A nanobody against the toxin RelE

Our target is RelE, a bacterial toxin, here from Bacillota. The site we are looking at combines a strand at the start of its chain with one face of a neighboring helix.

The target sequence: MKVSRKFIHGELFEKQWKELGLTDENLRELQSILLENPKIGPVMQGTGRLRKVRYSYGNRGKSHCARVCYVDFEIKGTIFLIMVFAKNEMENLSKTEKNNIKLLIEKLEKIYVRKDV

The starting nanobody: QVQLVESGGGLVQPGGSLRLSCVASGFTLSSSDVVYVGWFRQAPGKEREGLSLIYSGSGGYTSYSDSVKGRFTISRDNAKNTVYLQMNSLKPEDTAVYYCVASVGTGNEAYSYWGQGTQVTVSS

Structure prediction before any mutation:
Amino acid sequence: MKVSRKFIHGELFEKQWKELGLTDENLRELQSILLENPKIGPVMQGTGRLRKVRYSYGNRGKSHCARVCYVDFEIKGTIFLIMVFAKNEMENLSKTEKNNIKLLIEKLEKIYVRKDV
Amino acid sequence: QVQLVESGGGLVQPGGSLRLSCVASGFTLSSSDVVYVGWFRQAPGKEREGLSLIYSGSGGYTSYSDSVKGRFTISRDNAKNTVYLQMNSLKPEDTAVYYCVASVGTGNEAYSYWGQGTQVTVSS
Repeated sequence: MKVSRKFIHGELFEKQWKELGLTDENLRELQSILLENPKIGPVMQGTGRLRKVRYSYGNRGKSHCARVCYVDFEIKGTIFLIMVFAKNEMENLSKTEKNNIKLLIEKLEKIYVRKDV
Repeated sequence: QVQLVESGGGLVQPGGSLRLSCVASGFTLSSSDVVYVGWFRQAPGKEREGLSLIYSGSGGYTSYSDSVKGRFTISRDNAKNTVYLQMNSLKPEDTAVYYCVASVGTGNEAYSYWGQGTQVTVSS
């Protein structure tokens, strides 16, 4: 039996991932976590359907935690990786930023899940 | 063409032991594309539960769920393309179908292969 998801990495996510020093190996680990349970992250209030999940990483006796924001379009088997923050940076999102994220997700849904009206 | 085949399940009394094996064919478990190999289980009426995984990254570390830590041991034999689960001190709560899983990543797609499952029943 085969289970799969496609991953689309937003430009902001890729920039932030690199800024945190995260590798392609870390990315594949995150993707496998989300593949096994796409709903593992609770929905962030004020964003419509953006989910957040903690990703623990690191070695050499020191662990780090990042907060990954994503949306799962289950019908298309596709997860969008939207942004990633170091621990606690997520609490600084403004109402305006959350609303902009909601509008972005609505646009993505129109493009990738259903035909535009 | 890609297959994972579990074996070694069965009926065992509480406190007993079993060793599960999973043989992979159609791909190599040690391939750089493989993110992890390991074991999940699903008891009747419950969600499936990850038990133990061997990750290929970061020097190949191993994880265990709290429910089995100290009782179960995962290992692999790359020459035989096989992953094992040694289960000791079995409890009735360990009764489930046990699945071998291999997760593979290509950068923009992730997928996992699942075996057919092997039944483990712990009952007096």

Every structure and binding outcome here comes from computation rather than measurement. Residues are numbered sequentially along each chain, not by an antibody scheme.

At the outset, the binder's third loop, CDR3, and the residue just after it run alongside the target's strand, pairing backbone to backbone with M1, V3, R5 and F7. CDR1 and CDR2 meet the target's helix, from E25 to E36. Each trial makes one swap in the best design so far, which we'll call the working design.

We begin with T106→R in CDR3, where the threonine has no lasting contact with the target. All told, the variant is predicted to bind more weakly, so threonine stays. The complex cannot be modelled reliably, and the contacts don't explain the loss.

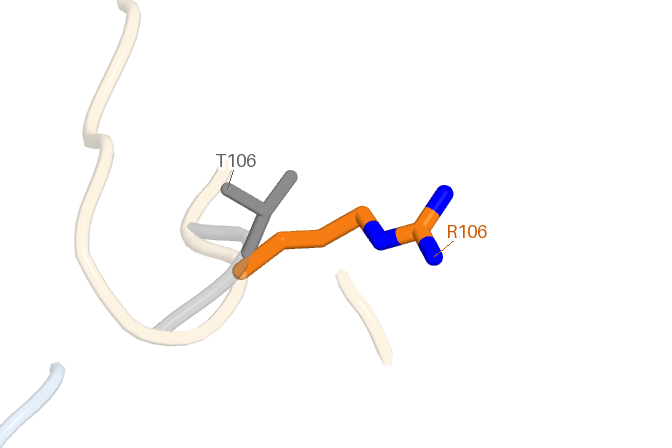
T106→R, with the old side chain gray and the new one orange; target residues, blue in these close-ups, are too distant to appear here. Only one of the repeated predictions is pictured each time, with dashes for its possible hydrogen bonds; the text goes by what most predictions agree on, which may be fewer bonds.

Next is E109→Q, in CDR3, where the glutamate rests against the target's K6. Following the swap, the complex shows severely impaired predicted binding, and we keep glutamate. No dependable structure emerges. Lost attraction to the lysine is a tempting explanation, but the contact we started with is packing, with no salt bridge, so the cause remains open.

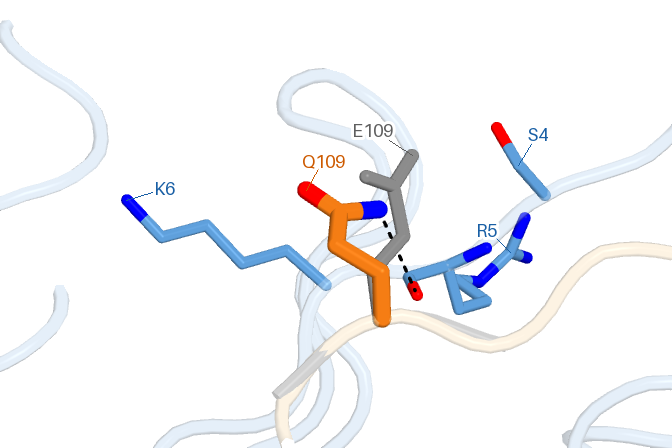
E109→Q, with the target's S4, R5 and K6.

One residue back, we try N108→L. The asparagine's backbone hydrogen-bonds to the backbone of the target's F7. Set against the working design, this variant is a weaker binder in the prediction, and we drop it. Its placement is uncertain, and since leucine could make the same backbone bond, the reason is unclear.

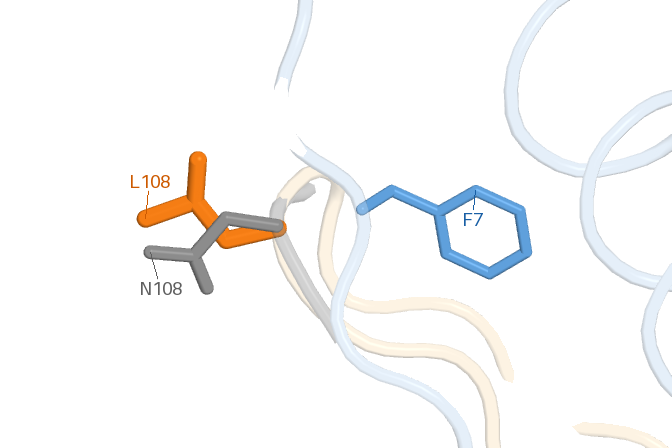
N108→L, beside the target's F7.

Over in CDR2, S58→G removes the side chain of a serine whose backbone hydrogen-bonds to the target's E25. The swap is about neutral for computed binding, and serine remains. Glycine makes the same bond, which suggests the side chain adds little.

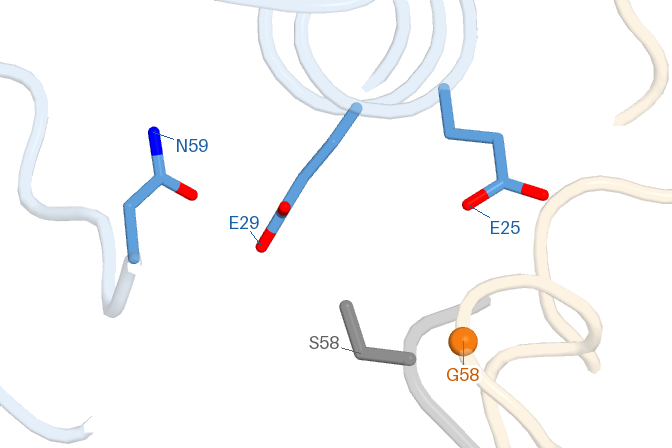
S58→G, with the target's E25, E29 and N59.

Now take V35→R in CDR1, where valine lies against R28 and E29 of the target's helix. The variant is predicted to bind far more weakly, so we retain valine. There is no trustworthy arrangement to inspect. A long, positive side chain may crowd the helix or be repelled by R28, despite the nearby glutamate.

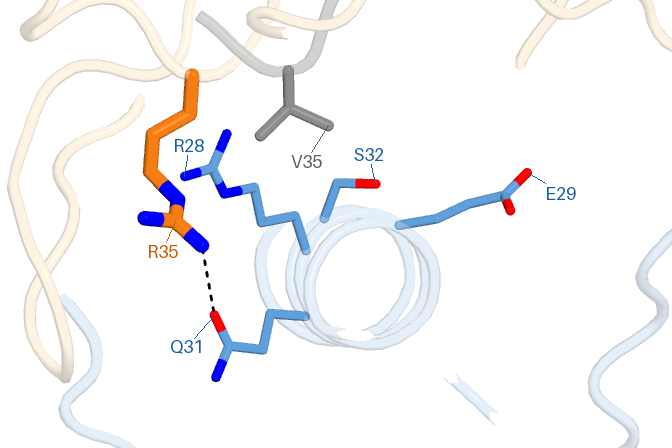
V35→R, with the target's R28, E29, Q31 and S32.

We return to the glutamate that leans on the target's K6, with E109→D: the same charge, one carbon shorter. After this swap, modelled binding is greatly impaired, and glutamate stays. The variant has no clear docking position, but negative charge alone evidently cannot stand in for glutamate.

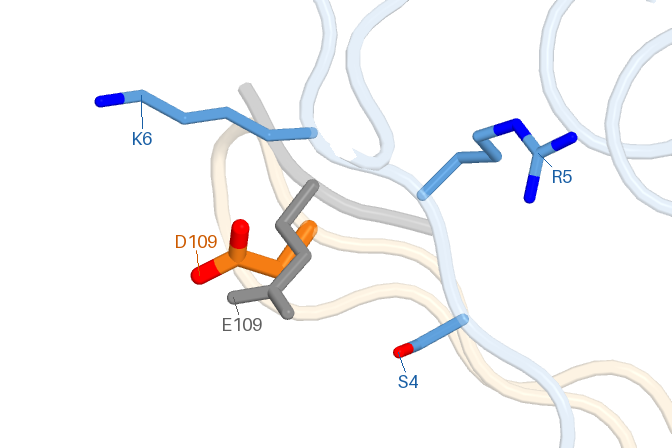
E109→D, with the target's S4, R5 and K6.

The next trial is S103→Y, at a CDR3 serine that only grazes the target's S32 and L35. Compared with the working design, the variant is a far weaker predicted binder, and we set it aside. It cannot be placed with confidence. Plausibly the ring is too large for the gap: a light contact need not mean spare room.

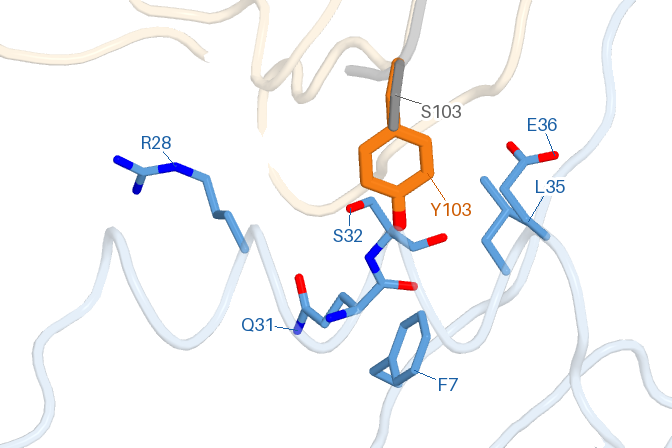
S103→Y, laid onto the earlier design's pose, with the target's F7, R28, Q31, S32, L35 and E36.

Nearby in CDR3, G105→S changes a glycine that just brushes the target's R28. The swap is favorable for predicted binding, and it enters the working design. Serine sits against R28 and hydrogen-bonds to the target's Q31, while the binder's V35 gains contact with the target's S32. A small polar side chain seems to fill the space and give the glutamine a partner.

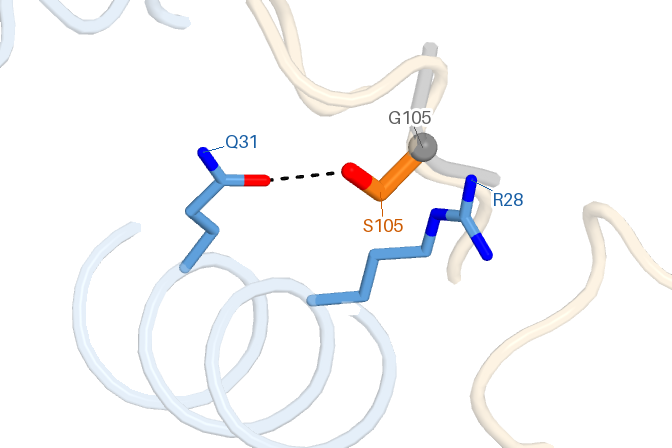
G105→S, with the target's R28 and Q31.

Now consider A110→I in CDR3. The alanine pairs its backbone with the target's R5 and nestles against F7, Q31 and L35, where strand meets helix. Overall, the variant is expected to bind much more weakly, so alanine stays. No reliable structure results. These largely hydrophobic surroundings probably have room for a methyl group and little else.

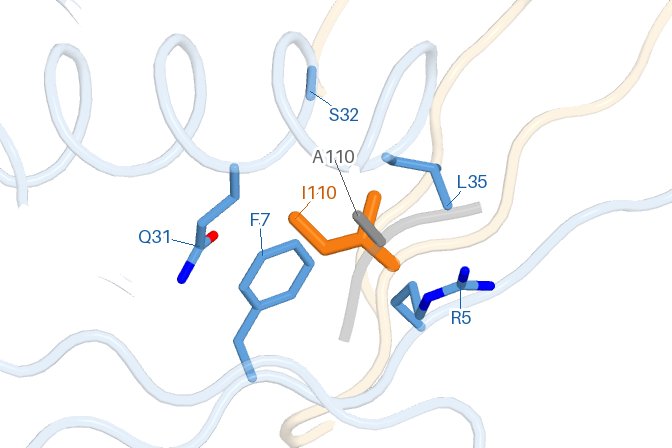
A110→I, with the target's R5, F7, Q31, S32 and L35.

Further along the loop, S112→T adds a methyl group to a serine that pairs backbones with the target's V3. With this swap, the complex shows impaired computed binding, and we keep serine. The backbone bond survives, but the binder's Y36 loses its contact with the target's S32. Perhaps the branched side chain shifts how the nanobody sits on the helix.

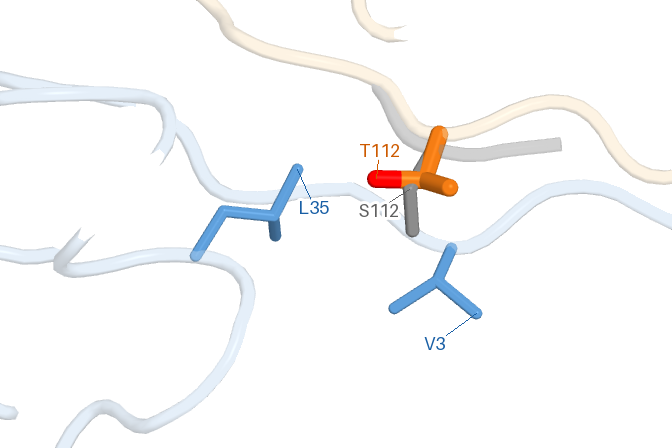
S112→T, with the target's V3 and L35.

In CDR1, Y36→F takes the hydroxyl off a tyrosine that, in the working design, rests on the target's S32. Set against that design, the variant is a weaker predicted binder, and tyrosine remains. Phenylalanine touches both S32 and E36 of the target. The hydroxyl may suit this polar patch, though its initial hydrogen bond to E36 is already absent from the working design, so we cannot simply blame a broken bond.

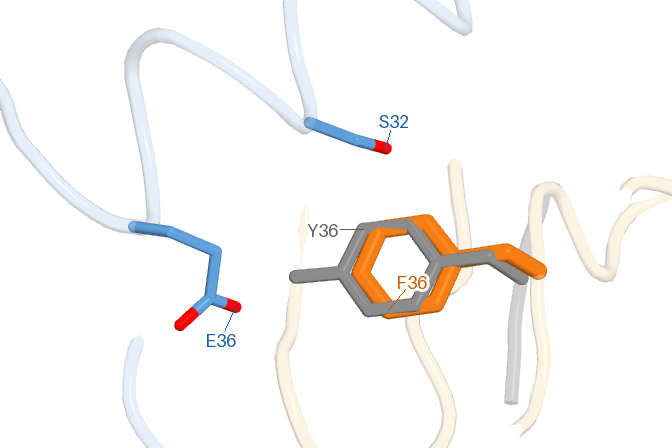
Y36→F, with the target's S32 and E36.

With A110→V, we revisit the alanine that pairs with the target's R5 and touches F7, Q31 and L35. The swap is strongly unfavorable for modelled binding and is not kept. Again the binder's position is unresolved. Valine is smaller than isoleucine, but both branch close to the backbone, which supports the idea of a tight space.

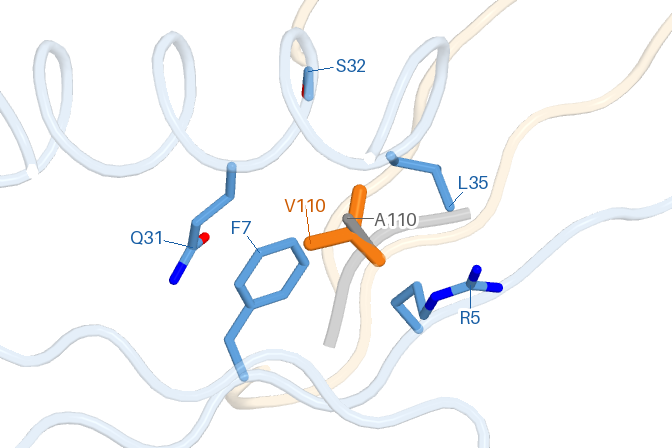
A110→V, with the target's R5, F7, Q31, S32 and L35.

Then comes Y36→R, replacing the ring on the target's S32 with a flexible, positive side chain. All told, predicted binding is weaker, so we stay with tyrosine. Arginine still touches S32 and forms a salt bridge with the target's E36. But the binder's S103 trades a hydrogen bond to S32 for one to E36, and its V35 loses contact with the target's E29 and S32. The disturbance appears to cost more than the salt bridge earns.

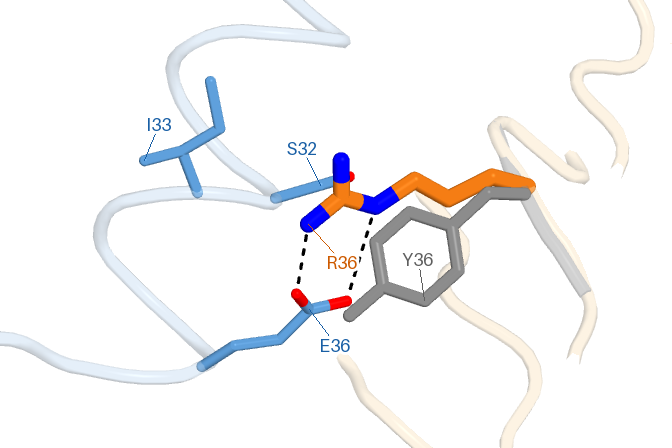
Y36→R, with the target's S32, I33 and E36.

In CDR2, Y61→R replaces a tyrosine that makes no consistent contact with the target. Following the swap, the complex shows improved predicted binding, and we carry R61 forward along with S105. The arginine forms a salt bridge with the target's E29. The likely benefit is a charge pair added without sacrificing existing contacts.

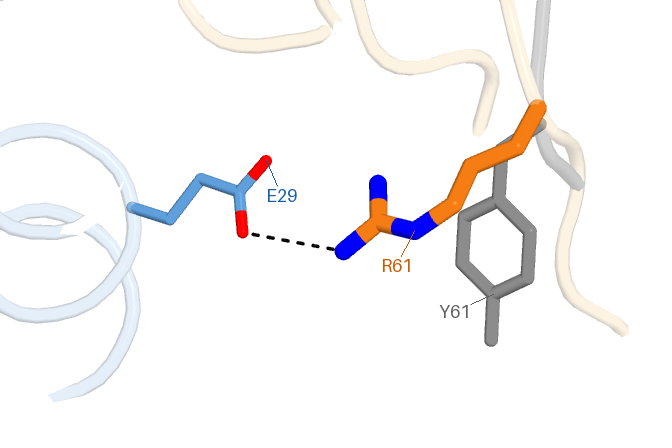
Y61→R, with the target's E29.

Back in CDR3, N108→I changes the asparagine whose backbone pairs with the target's F7. Beside the working design, this variant is computed to be a roughly equivalent binder, so asparagine stays. The backbone bond persists, as it needs no particular side chain. The contacts don't tell us why leucine fares worse, though that trial uses an earlier working design.

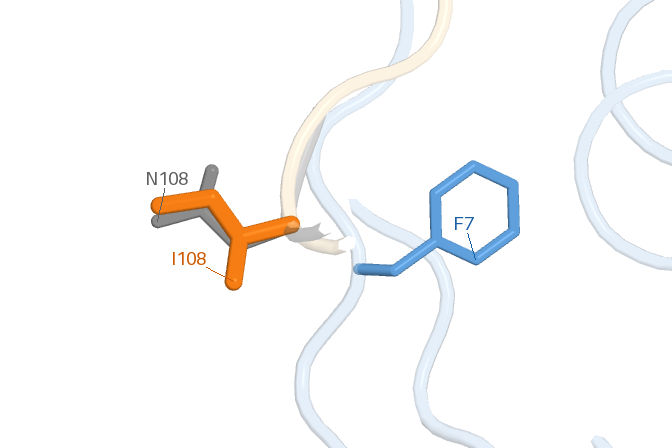
N108→I, beside the target's F7.

Now S105→V, at the CDR3 serine that touches the target's R28 and hydrogen-bonds to Q31. The swap is highly unfavorable for predicted binding, and we hold on to serine. Valine presses against both residues, and the binder's N108 gains contact with the target's F7. Yet Q31 loses its hydrogen bonds to position 105 and to the backbone of the binder's G107. Nonpolar contact is apparently a poor substitute for satisfying that glutamine.

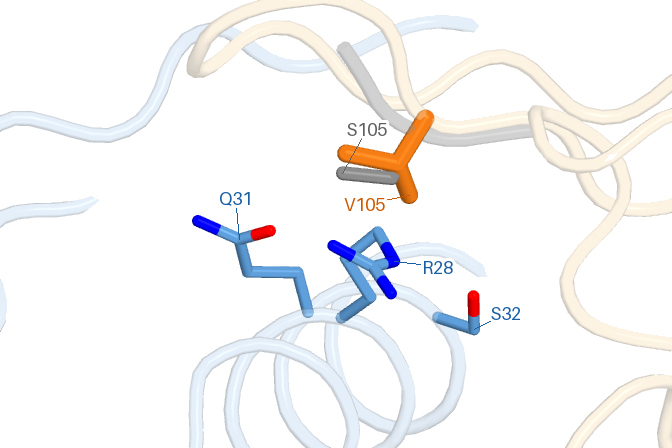
S105→V, with the target's R28, Q31 and S32.

In CDR2, Y55→W enlarges an aromatic side chain that lies against the target's E29. On balance, the variant is predicted to bind more strongly, and it becomes the working design. Tryptophan keeps that contact and reaches the target's I33, while the binder's framework residue W114 gains contact with the target's E36. The broader ring probably helps by covering hydrophobic surface on the helix.

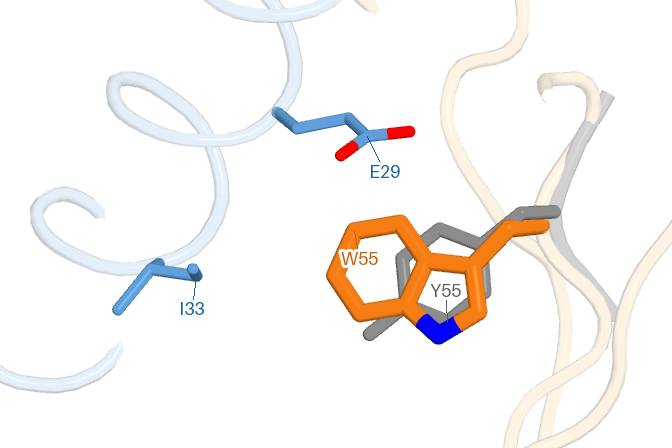
Y55→W, with the target's E29 and I33.

With E109→R, we reverse the charge of the CDR3 residue resting on the target's K6. After the swap, computed binding is essentially unchanged, and glutamate is retained. Arginine lies against the target's K6 and S4 and hydrogen-bonds to S4. So negative charge is not required, at least in this working design. The new contacts may offset whatever glutamate supplies, but the earlier losses with glutamine and aspartate remain unexplained.

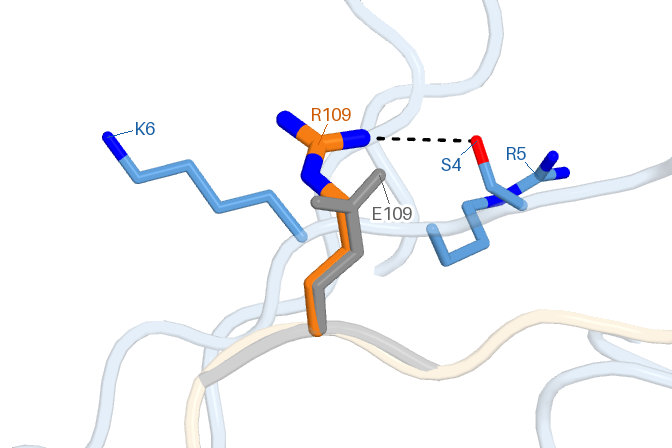
E109→R, with the target's S4, R5 and K6.

The best design overall therefore carries G105→S, Y61→R and Y55→W. Its predicted binding is far better than that of the start, and its interface is modelled with confidence.

Here is its sequence: QVQLVESGGGLVQPGGSLRLSCVASGFTLSSSDVVYVGWFRQAPGKEREGLSLIWSGSGGRTSYSDSVKGRFTISRDNAKNTVYLQMNSLKPEDTAVYYCVASVSTGNEAYSYWGQGTQVTVSS

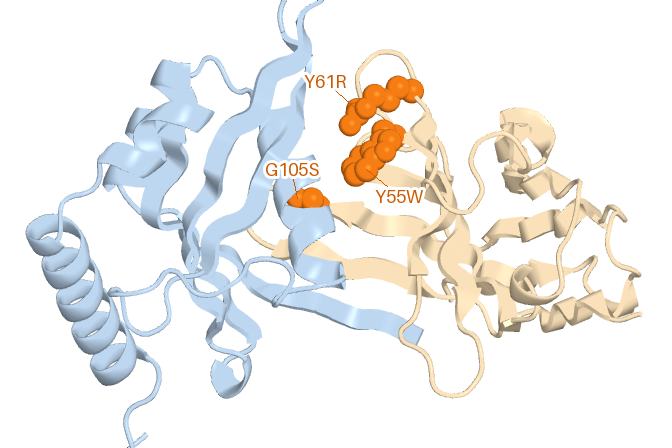
The whole final complex, with the target pale blue, the binder pale orange, and the side chains that differ from the start as orange spheres.

So what does this target want from a binder? Along its strand, the predictions favor backbone pairing through binder positions 108, 110, 112 and 114. They prefer a small alanine at 110 and serine over threonine at 112. At 109, glutamate and arginine do comparably well, with no simple rule of charge.

Along the helix, they favor a small hydrogen-bonding side chain at binder position 105 for the target's Q31, a positive one at 61 for E29, and a broad aromatic ring at 55 spanning E29 and I33. They also favor keeping the binder's compact V35, its Y36 with both ring and hydroxyl, and its small S103, all gathered around the target's S32.

On the binder, the predictions advise against branching at 110, a large ring at 103, valine at 105, leucine at 108, glutamine or aspartate at 109, and arginine at 35, 36 or 106. A new contact seems most useful when it leaves the neighboring packing and hydrogen bonds intact.